# A minibinder against a Pasteurellaceae helix-turn-helix protein

The surface this binder covered combined a helix and adjoining loop near the target's N-terminus with a central loop and a stretch near the C-terminus, mixing nonpolar side chains with charged ones. The target was a helix-turn-helix protein from Pasteurellaceae, possibly a single domain, and the binder had three helices and 68 residues.

Target sequence: MKLKDRLRASFDAKLLKIVEVSEIAGISYSTLQNYLRGVREPSVEILIKFSIHLGINLNWLLTGQGEMFIGGTPESPLTQKEQTLLEDYRESNEQGKEAIEKTASALAGKATFQQRSRTTMHIGNVEQQNHIESLVGDLVFKKGK

Starting binder: QNMARRVIFIEVRAATSGRLSPEQRAAAIRLTKGLIRQLEAQGGRASPADRRLLRLARRALIILRRYQ

A model of the two together, with the target as the first chain:
């Protein structure tokens, strides 16, 4: 695989269109297209943007060695208590949401409560996460389904 | 819905890493098509989250076909 192919694979693995990558990484759409077509290789400055904003492992991008992303899995499983807390948060009015956010921030200290692209707080219901992991095992393991 | 999103990301990551057999990719495509049909059936009643999931599922289908 060439660098351009690994770059395309990293965007695809995050389900990102080129325009979304452009917005996230602060790189123009036309510049990204040139990289994906192989017309131009990314500069060091651009490689740093891929690492910082998209979490792409530059060793993997440049050599094909190692993991595609820094830090691995994009999501963590939630415990039953965490799932219940998320449901209670989503059902709360704005005053309740604010109180929950302030309390969690204060008790955890700022660095433990993450607001990155994690799915726990902003992307939807997590109540059957364990069932999906079982179904994915079936999908990957079982033939012809 | 969040579980379906997680399934989509797992199959796409496996496809982009070359870790799906032809049988597994065909199964992933069938599963993703089924999810798309289910979400499309909601029509104007679809929540914002389900509309976003539909967009992600459609992108995933394109990607699964790209890595044959």
């Amino acid at each position: 695989m060439k660098l351009k192919d690994r770059l395309r694979a990293s965007f695809d693995a995050k389900l990102l269109k080129i325009v979304e990558v452009s917005e996230i990484a602060g790189i123009s759409y036309s510049t990204l297209q040139n990289y994906l077509r192989g017309v131009r290789e990314p500069s060091v400055e651009i490689l740093i943007k891929f690492s910082i904003h998209l979490g792409i492992n530059l060793n993997w991008l440049l050599t094909g060695q190692g993991e595609m992303f820094i830090g691995g899995t994009p999501e963590s499983p939630l415990t039953q208590k965490e799932q219940t807390l998320l449901e209670d948060y989503r059902e709360s009015n704005e005053q309740g949401k604010e109180a929950i956010e302030k309390t969690a921030s204060a008790l955890a200290g700022k660095a433990t409560f993450q607001q990155r692209s994690r799915t726990t707080m902003h992307i939807g219901n997590v109540e059957q996460q364990n069932h999906i992991e079982s179904l994915v095992g079936d999908l990957v393991f079982k033939k012809g389904k | 819905q969040n579980m379906a999103r997680r399934v989509i990301f797992i199959e796409v990551r496996a496809a982009t890493s070359g870790r799906l057999s032809p049988e597994q990719r065909a199964a992933a495509i069938r599963l993703t098509k089924g999810l798309i049909r289910q979400l499309e059936a909601q029509g104007g009643r679809a929540s914002p989250a389900d509309r976003r999931l539909l967009r992600l599922a459609r992108r995933a289908l394109i990607i699964l076909r790209r890595y044959q």

All structures and binding effects described here were predicted, not measured. Each trial made substitutions in the best binder so far, called the reference, and was compared with it.

## Trial 1: A60F

Ala60, in the binder's third helix, only grazed target Leu15. With A60F, the binder was predicted to bind less readily, and the reference stood. The variant could not be placed reliably on the target, so crowding by the larger ring is only a possible explanation.

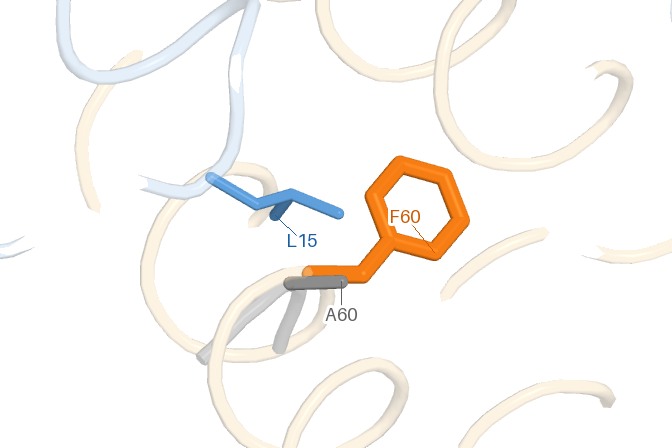
A60F overlaid on the reference pose near target Leu15, with the old side chain gray, the new one orange and target residues blue. In every panel, a dashed line is a polar contact in that particular model; the text follows the consensus of the predictions, so the two can differ.

## Trial 2: A4M+R66N

Binder Ala4, in helix 1, had no lasting target contact, while Arg66, in helix 3, formed a salt bridge with target Asp12 close to target Arg8. Following A4M+R66N, predicted binding was weaker, and both were dropped. No dependable complex emerged. Losing the salt bridge is a plausible cause, but neither substitution was tested alone.

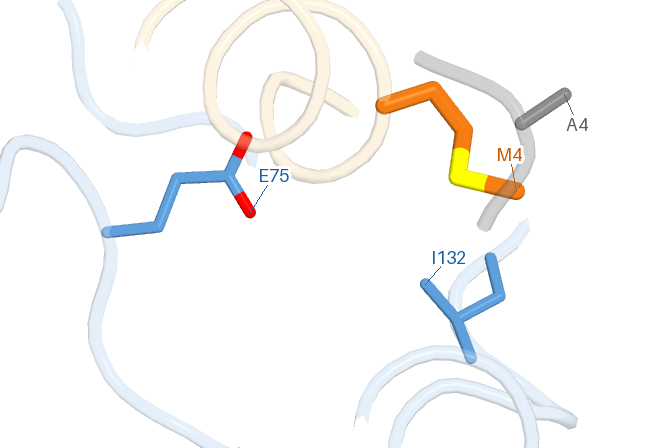
A4M overlaid on the reference pose, with target Glu75 and Ile132.

## Trial 3: L31Y

Leu31, in the binder's second helix, brushed target Leu139. L31Y was a predicted improvement and became the reference. The binder shifted on the target, yet Tyr31 found no consistent partner, so its contacts did not explain the gain.

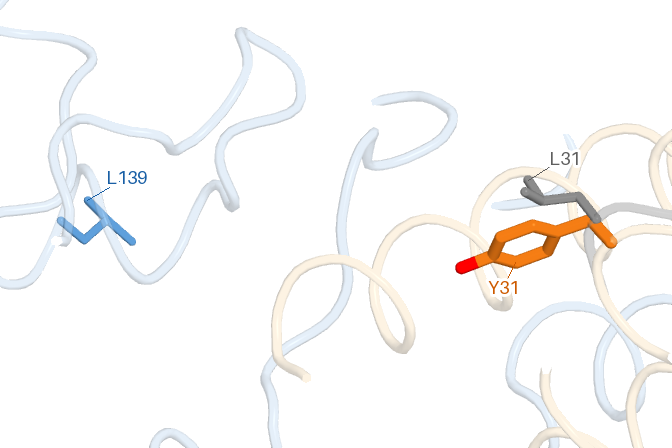
L31Y with target Leu139.

## Trial 4: L56E+R59D

In binder helix 3, Leu56 rested against target Leu15, and Arg59 lay against target Lys17 despite their like charges. Between L56E+R59D and the reference, the predicted advantage went to the reference by a wide margin. The variant had no reliable pose. A carboxylate beside a nonpolar leucine may have been costly, as may the charge reversal at 59, but their effects could not be separated.

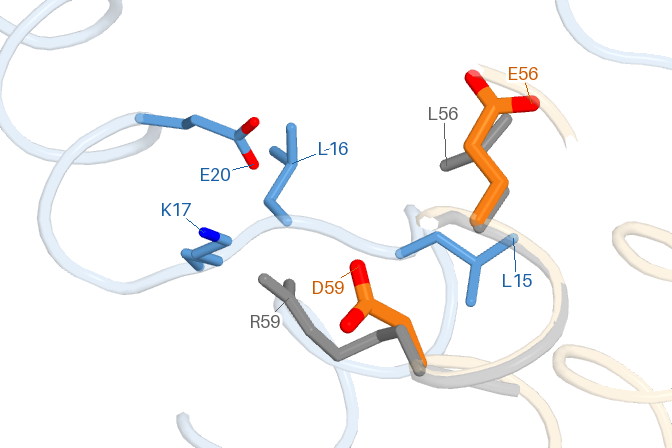
L56E+R59D overlaid on the reference pose, with target Leu15, Leu16, Lys17 and Glu20.

## Trial 5: I10Q

Ile10, in binder helix 1, sat against target Ile132. When I10Q was applied, predicted binding stayed about flat, and the reference kept isoleucine. The binder moved, leaving Gln10 in faint contact with target Leu135. The isoleucine's packing was apparently dispensable.

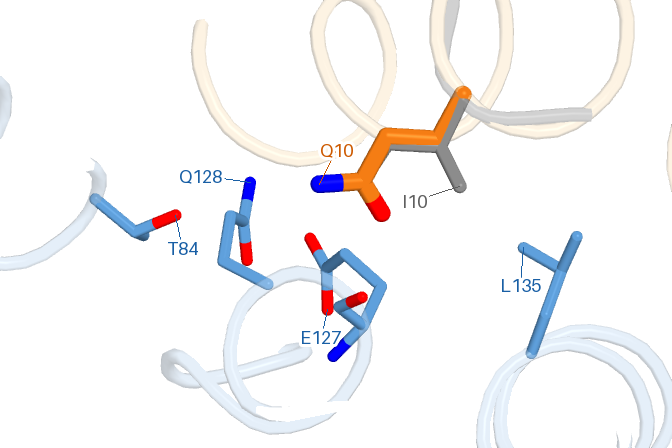
I10Q, with the old binder overlaid on the new pose, near target Thr84, Glu127, Gln128 and Leu135.

## Trial 6: R13Y

Arg13, in binder helix 1, hydrogen-bonded to the backbone of target Pro74. Carrying R13Y, the binder was predicted to bind more readily and became the reference.

In a shifted pose, Tyr13 hydrogen-bonded to target Glu67 and nestled against target Phe69, Thr73 and Pro74. Binder Val7 gained contacts with target His131 and Ile132, and binder Ile10 with target Leu135, while binder Phe9 left target Pro77. A broad, rigid ring probably suited this loop better than a flexible arginine.

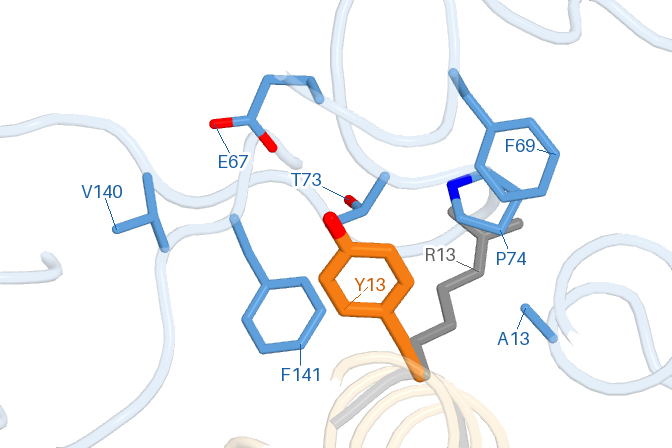
R13Y, with the old binder overlaid on the new pose, near target Glu67, Phe69, Thr73 and Pro74.

## Trial 7: T16M

Thr16, in binder helix 1, fitted against Ala9, Asp12 and Ala13 on the target's N-terminal helix. Following T16M, computed binding was far weaker, so threonine stayed. No trustworthy pose was found. Alanines let helices approach closely, and there may have been no room for a long methionine.

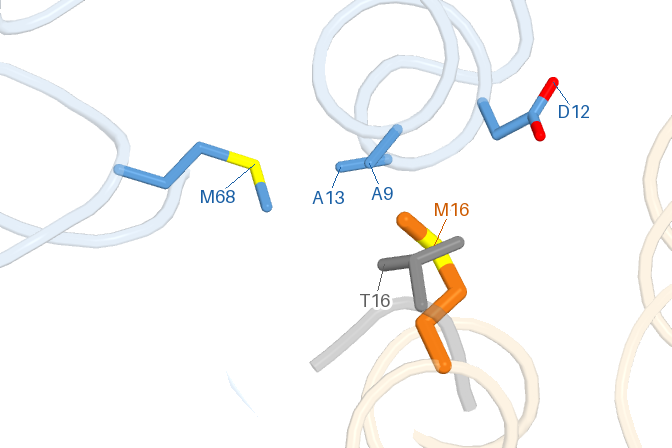
T16M with target Ala9, Asp12, Ala13 and Met68.

## Trial 8: R5N

Arg5, early in binder helix 1, made only glancing contact with target Glu75. R5N was a large predicted regression from the reference and was discarded. The variant's placement was uncertain, and so light a contact hardly explained the loss. Longer-range attraction between arginine and the glutamate may have mattered.

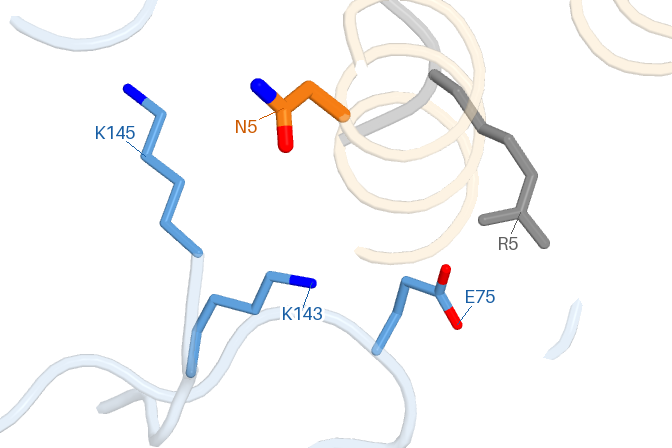
R5N overlaid on the reference pose, with target Glu75, Lys143 and Lys145.

## Trial 9: Q1S+R30K

Neither Gln1, at the binder's N-terminus, nor Arg30, in its second helix, touched the target consistently. Against the reference, Q1S+R30K had the predicted advantage, and both were carried forward.

Ser1 and Lys30 also lacked stable partners. As the pose shifted, binder Arg6 met target Pro77 and binder Val7 left target His131. These changes offered no clear explanation, and neither substitution could be credited alone.

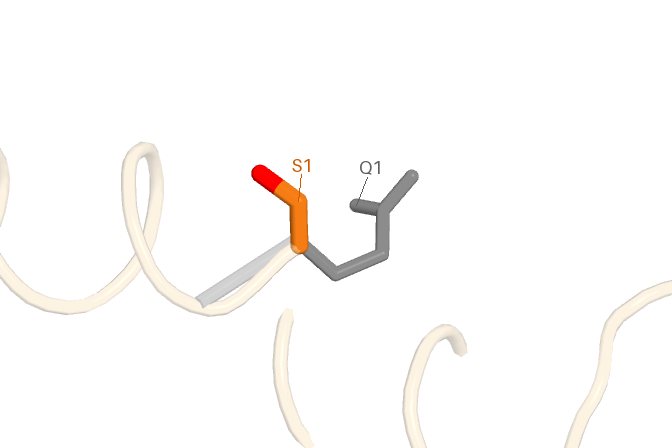
Q1S, with the old binder overlaid on the new pose and no target residue near enough to draw.

## Trial 10: R59Q

Binder Arg59 now hydrogen-bonded to the backbone of target Leu15, lay against target Lys17 and formed a salt bridge with target Glu20. When R59Q was applied, predicted binding went down, and arginine was retained.

Gln59 kept the backbone bond and leaned on Leu15, but the salt bridge was gone, and a change of pose separated binder Arg6 from target Pro77. Pairing with Glu20 probably outweighed repulsion from Lys17, which would also fit the result of L56E+R59D.

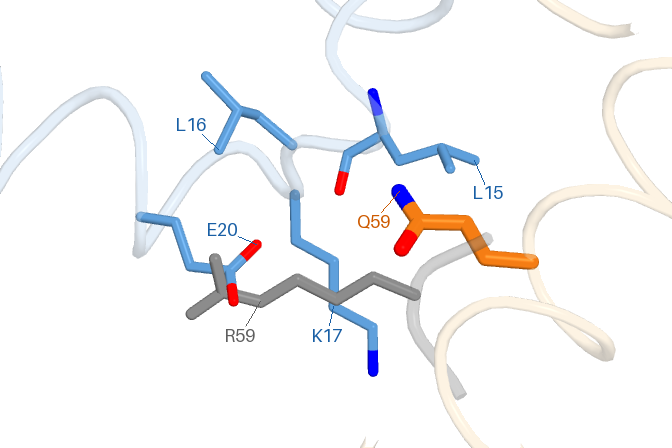
R59Q with target Leu15, Leu16, Lys17 and Glu20.

## Trial 11: Y67F

Tyr67, in the binder's tail, covered target Ala9 and Asp12, hydrogen-bonding to Asp12 and the backbone of Ala9. With Y67F, the binder was predicted to bind far less readily, and the reference stood. No pose was reliable, but phenylalanine lacks only the hydroxyl, so that group's hydrogen bonds were likely important.

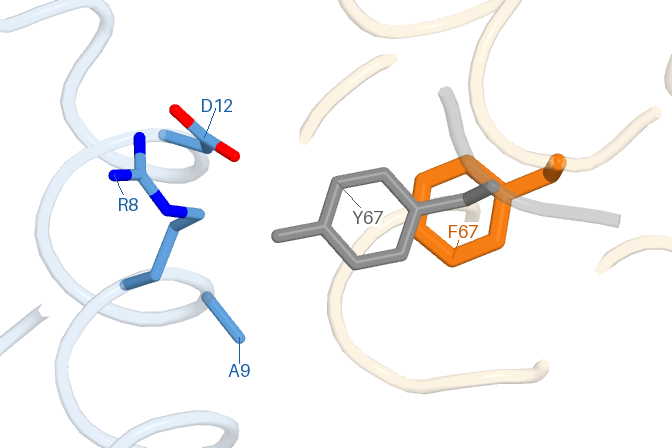
Y67F overlaid on the reference pose, with target Arg8, Ala9 and Asp12.

## Trial 12: A14W

Ala14, in binder helix 1, touched target Leu139. Following A14W, modelled binding was weaker, so alanine stayed. Trp14 lay against target Glu133 instead, and binder Ile63 lost target Leu15. The bulky ring may have pushed the binder into a less favorable position.

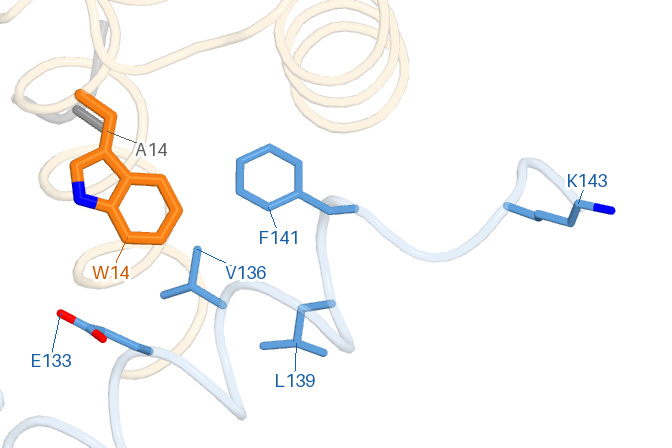
A14W with target Glu133, Val136, Leu139 and Phe141.

## Trial 13: I10Q

In the current reference, binder Ile10 rested on target Pro77 and Leu139. I10Q was a predicted improvement and was carried forward.

Gln10 lay against target Leu78 and hydrogen-bonded to target Gln83. The binder resettled, bringing its Met3 onto target Glu82 and Asp138 and its Arg5 onto target Glu75. Binder Arg6, Tyr13 and Ile63 lost target Pro77, Pro74 and Leu15, respectively.

The same substitution had made little difference in trial 5. The intervening substitutions probably positioned helix 1 so that the amide could reach a hydrogen-bond partner.

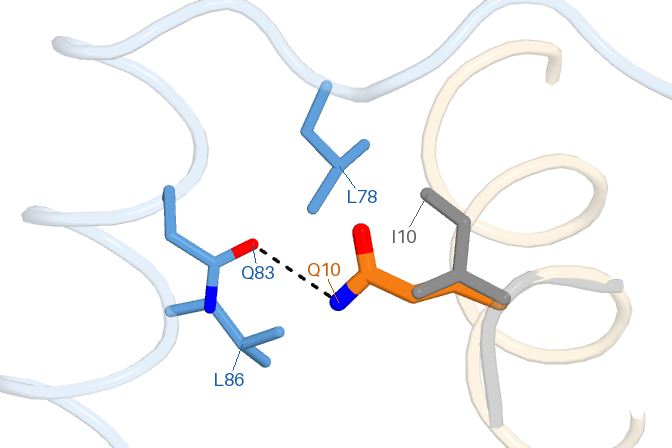
I10Q, with the old binder overlaid on the new pose, near target Leu78, Gln83 and Leu86.

## Trial 14: V12L+T16M

In binder helix 1, Val12 contacted target Ala13 and Leu15, and Thr16 contacted target Ala9 and Asp12. Against V12L+T16M, the reference held a large predicted advantage and remained in place. The variant could not be positioned with confidence. Crowding was again plausible, but T16M alone had already fared very poorly, so the effect of V12L stayed unknown.

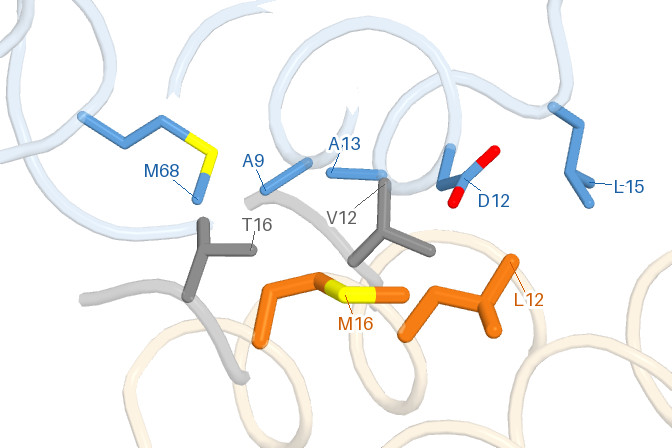
V12L+T16M with target Ala9, Asp12, Ala13 and Leu15.

## Trial 15: E11Y

Glu11, in binder helix 1, formed a salt bridge with target Arg90. When E11Y was applied, predicted binding fell sharply, and glutamate was kept.

Tyr11 had no lasting contact, and in the altered pose binder Met3 lost target Glu82 and Asp138, while binder Arg5 lost target Glu75. The salt bridge may have helped hold the start of the helix in place.

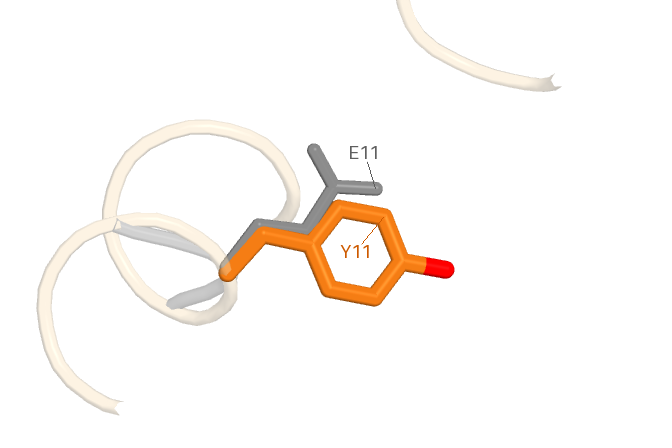
E11Y, with the old binder overlaid on the new pose and no target residue near enough to draw.

## Trial 16: Y13F

Binder Tyr13 hydrogen-bonded to target Glu67 and lay against target Met68, Phe69 and Thr73. With Y13F, the binder was predicted to bind about as before, and the reference kept tyrosine. Phe13 preserved the packing without the hydrogen bond. The ring therefore seemed to matter most here, whereas binder position 67 appeared to need its hydroxyl.

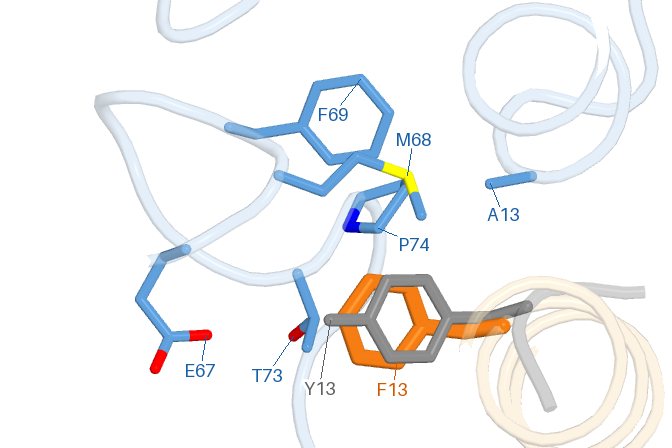
Y13F with target Glu67, Met68, Phe69 and Thr73.

## The best design

The best variant was that of trial 13, carrying Q1S+I10Q+R13Y+R30K+L31Y. Its predicted binding ranked far above the start, and its interface was modelled with confidence.

Final binder: SNMARRVIFQEVYAATSGRLSPEQRAAAIKYTKGLIRQLEAQGGRASPADRRLLRLARRALIILRRYQ

In this complex, binder Tyr31 touched target Leu139 and hydrogen-bonded to its backbone, and binder Lys30 paired with target Glu94 near target Lys97. Neither residue had made consistent contacts when introduced.

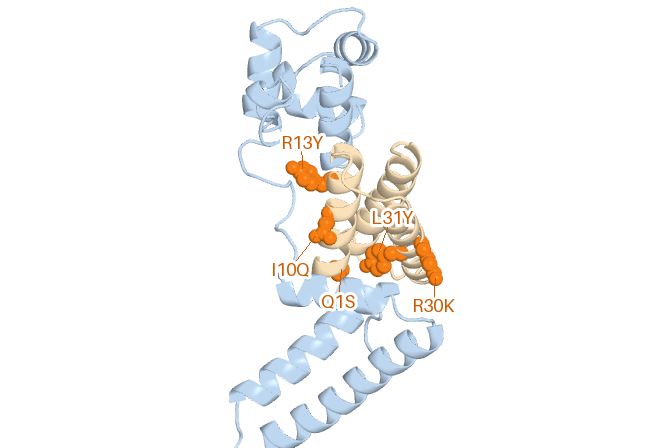
The whole final complex, with the target pale blue, the binder pale orange and side chains that differ from the start as orange spheres.

## What this target wants from a binder

At the target's N-terminal helix and loop, the predictions favored close packing supported by polar bonds. On the binder, that meant compact Thr16, the hydroxyl of Tyr67 near target Asp12, and positive Arg59 opposite target Glu20. Nonpolar Val12 and Leu56 covered target Leu15, and binder Arg66 paired with target Asp12, though these three were changed only in combinations.

Along the target's central region, the predictions favored an aromatic ring at binder position 13, glutamate at 11 opposite target Arg90, arginine at 5 near target Glu75, and glutamine at 10 where it could reach target Gln83. Tyrosine was preferred to leucine at binder position 31, for less certain reasons.

They disfavored bulky replacements at binder positions 14, 16 and 60, removal of the charges at 5, 11 and 59, an acidic pair at 56 and 59, and loss of the hydroxyl at 67.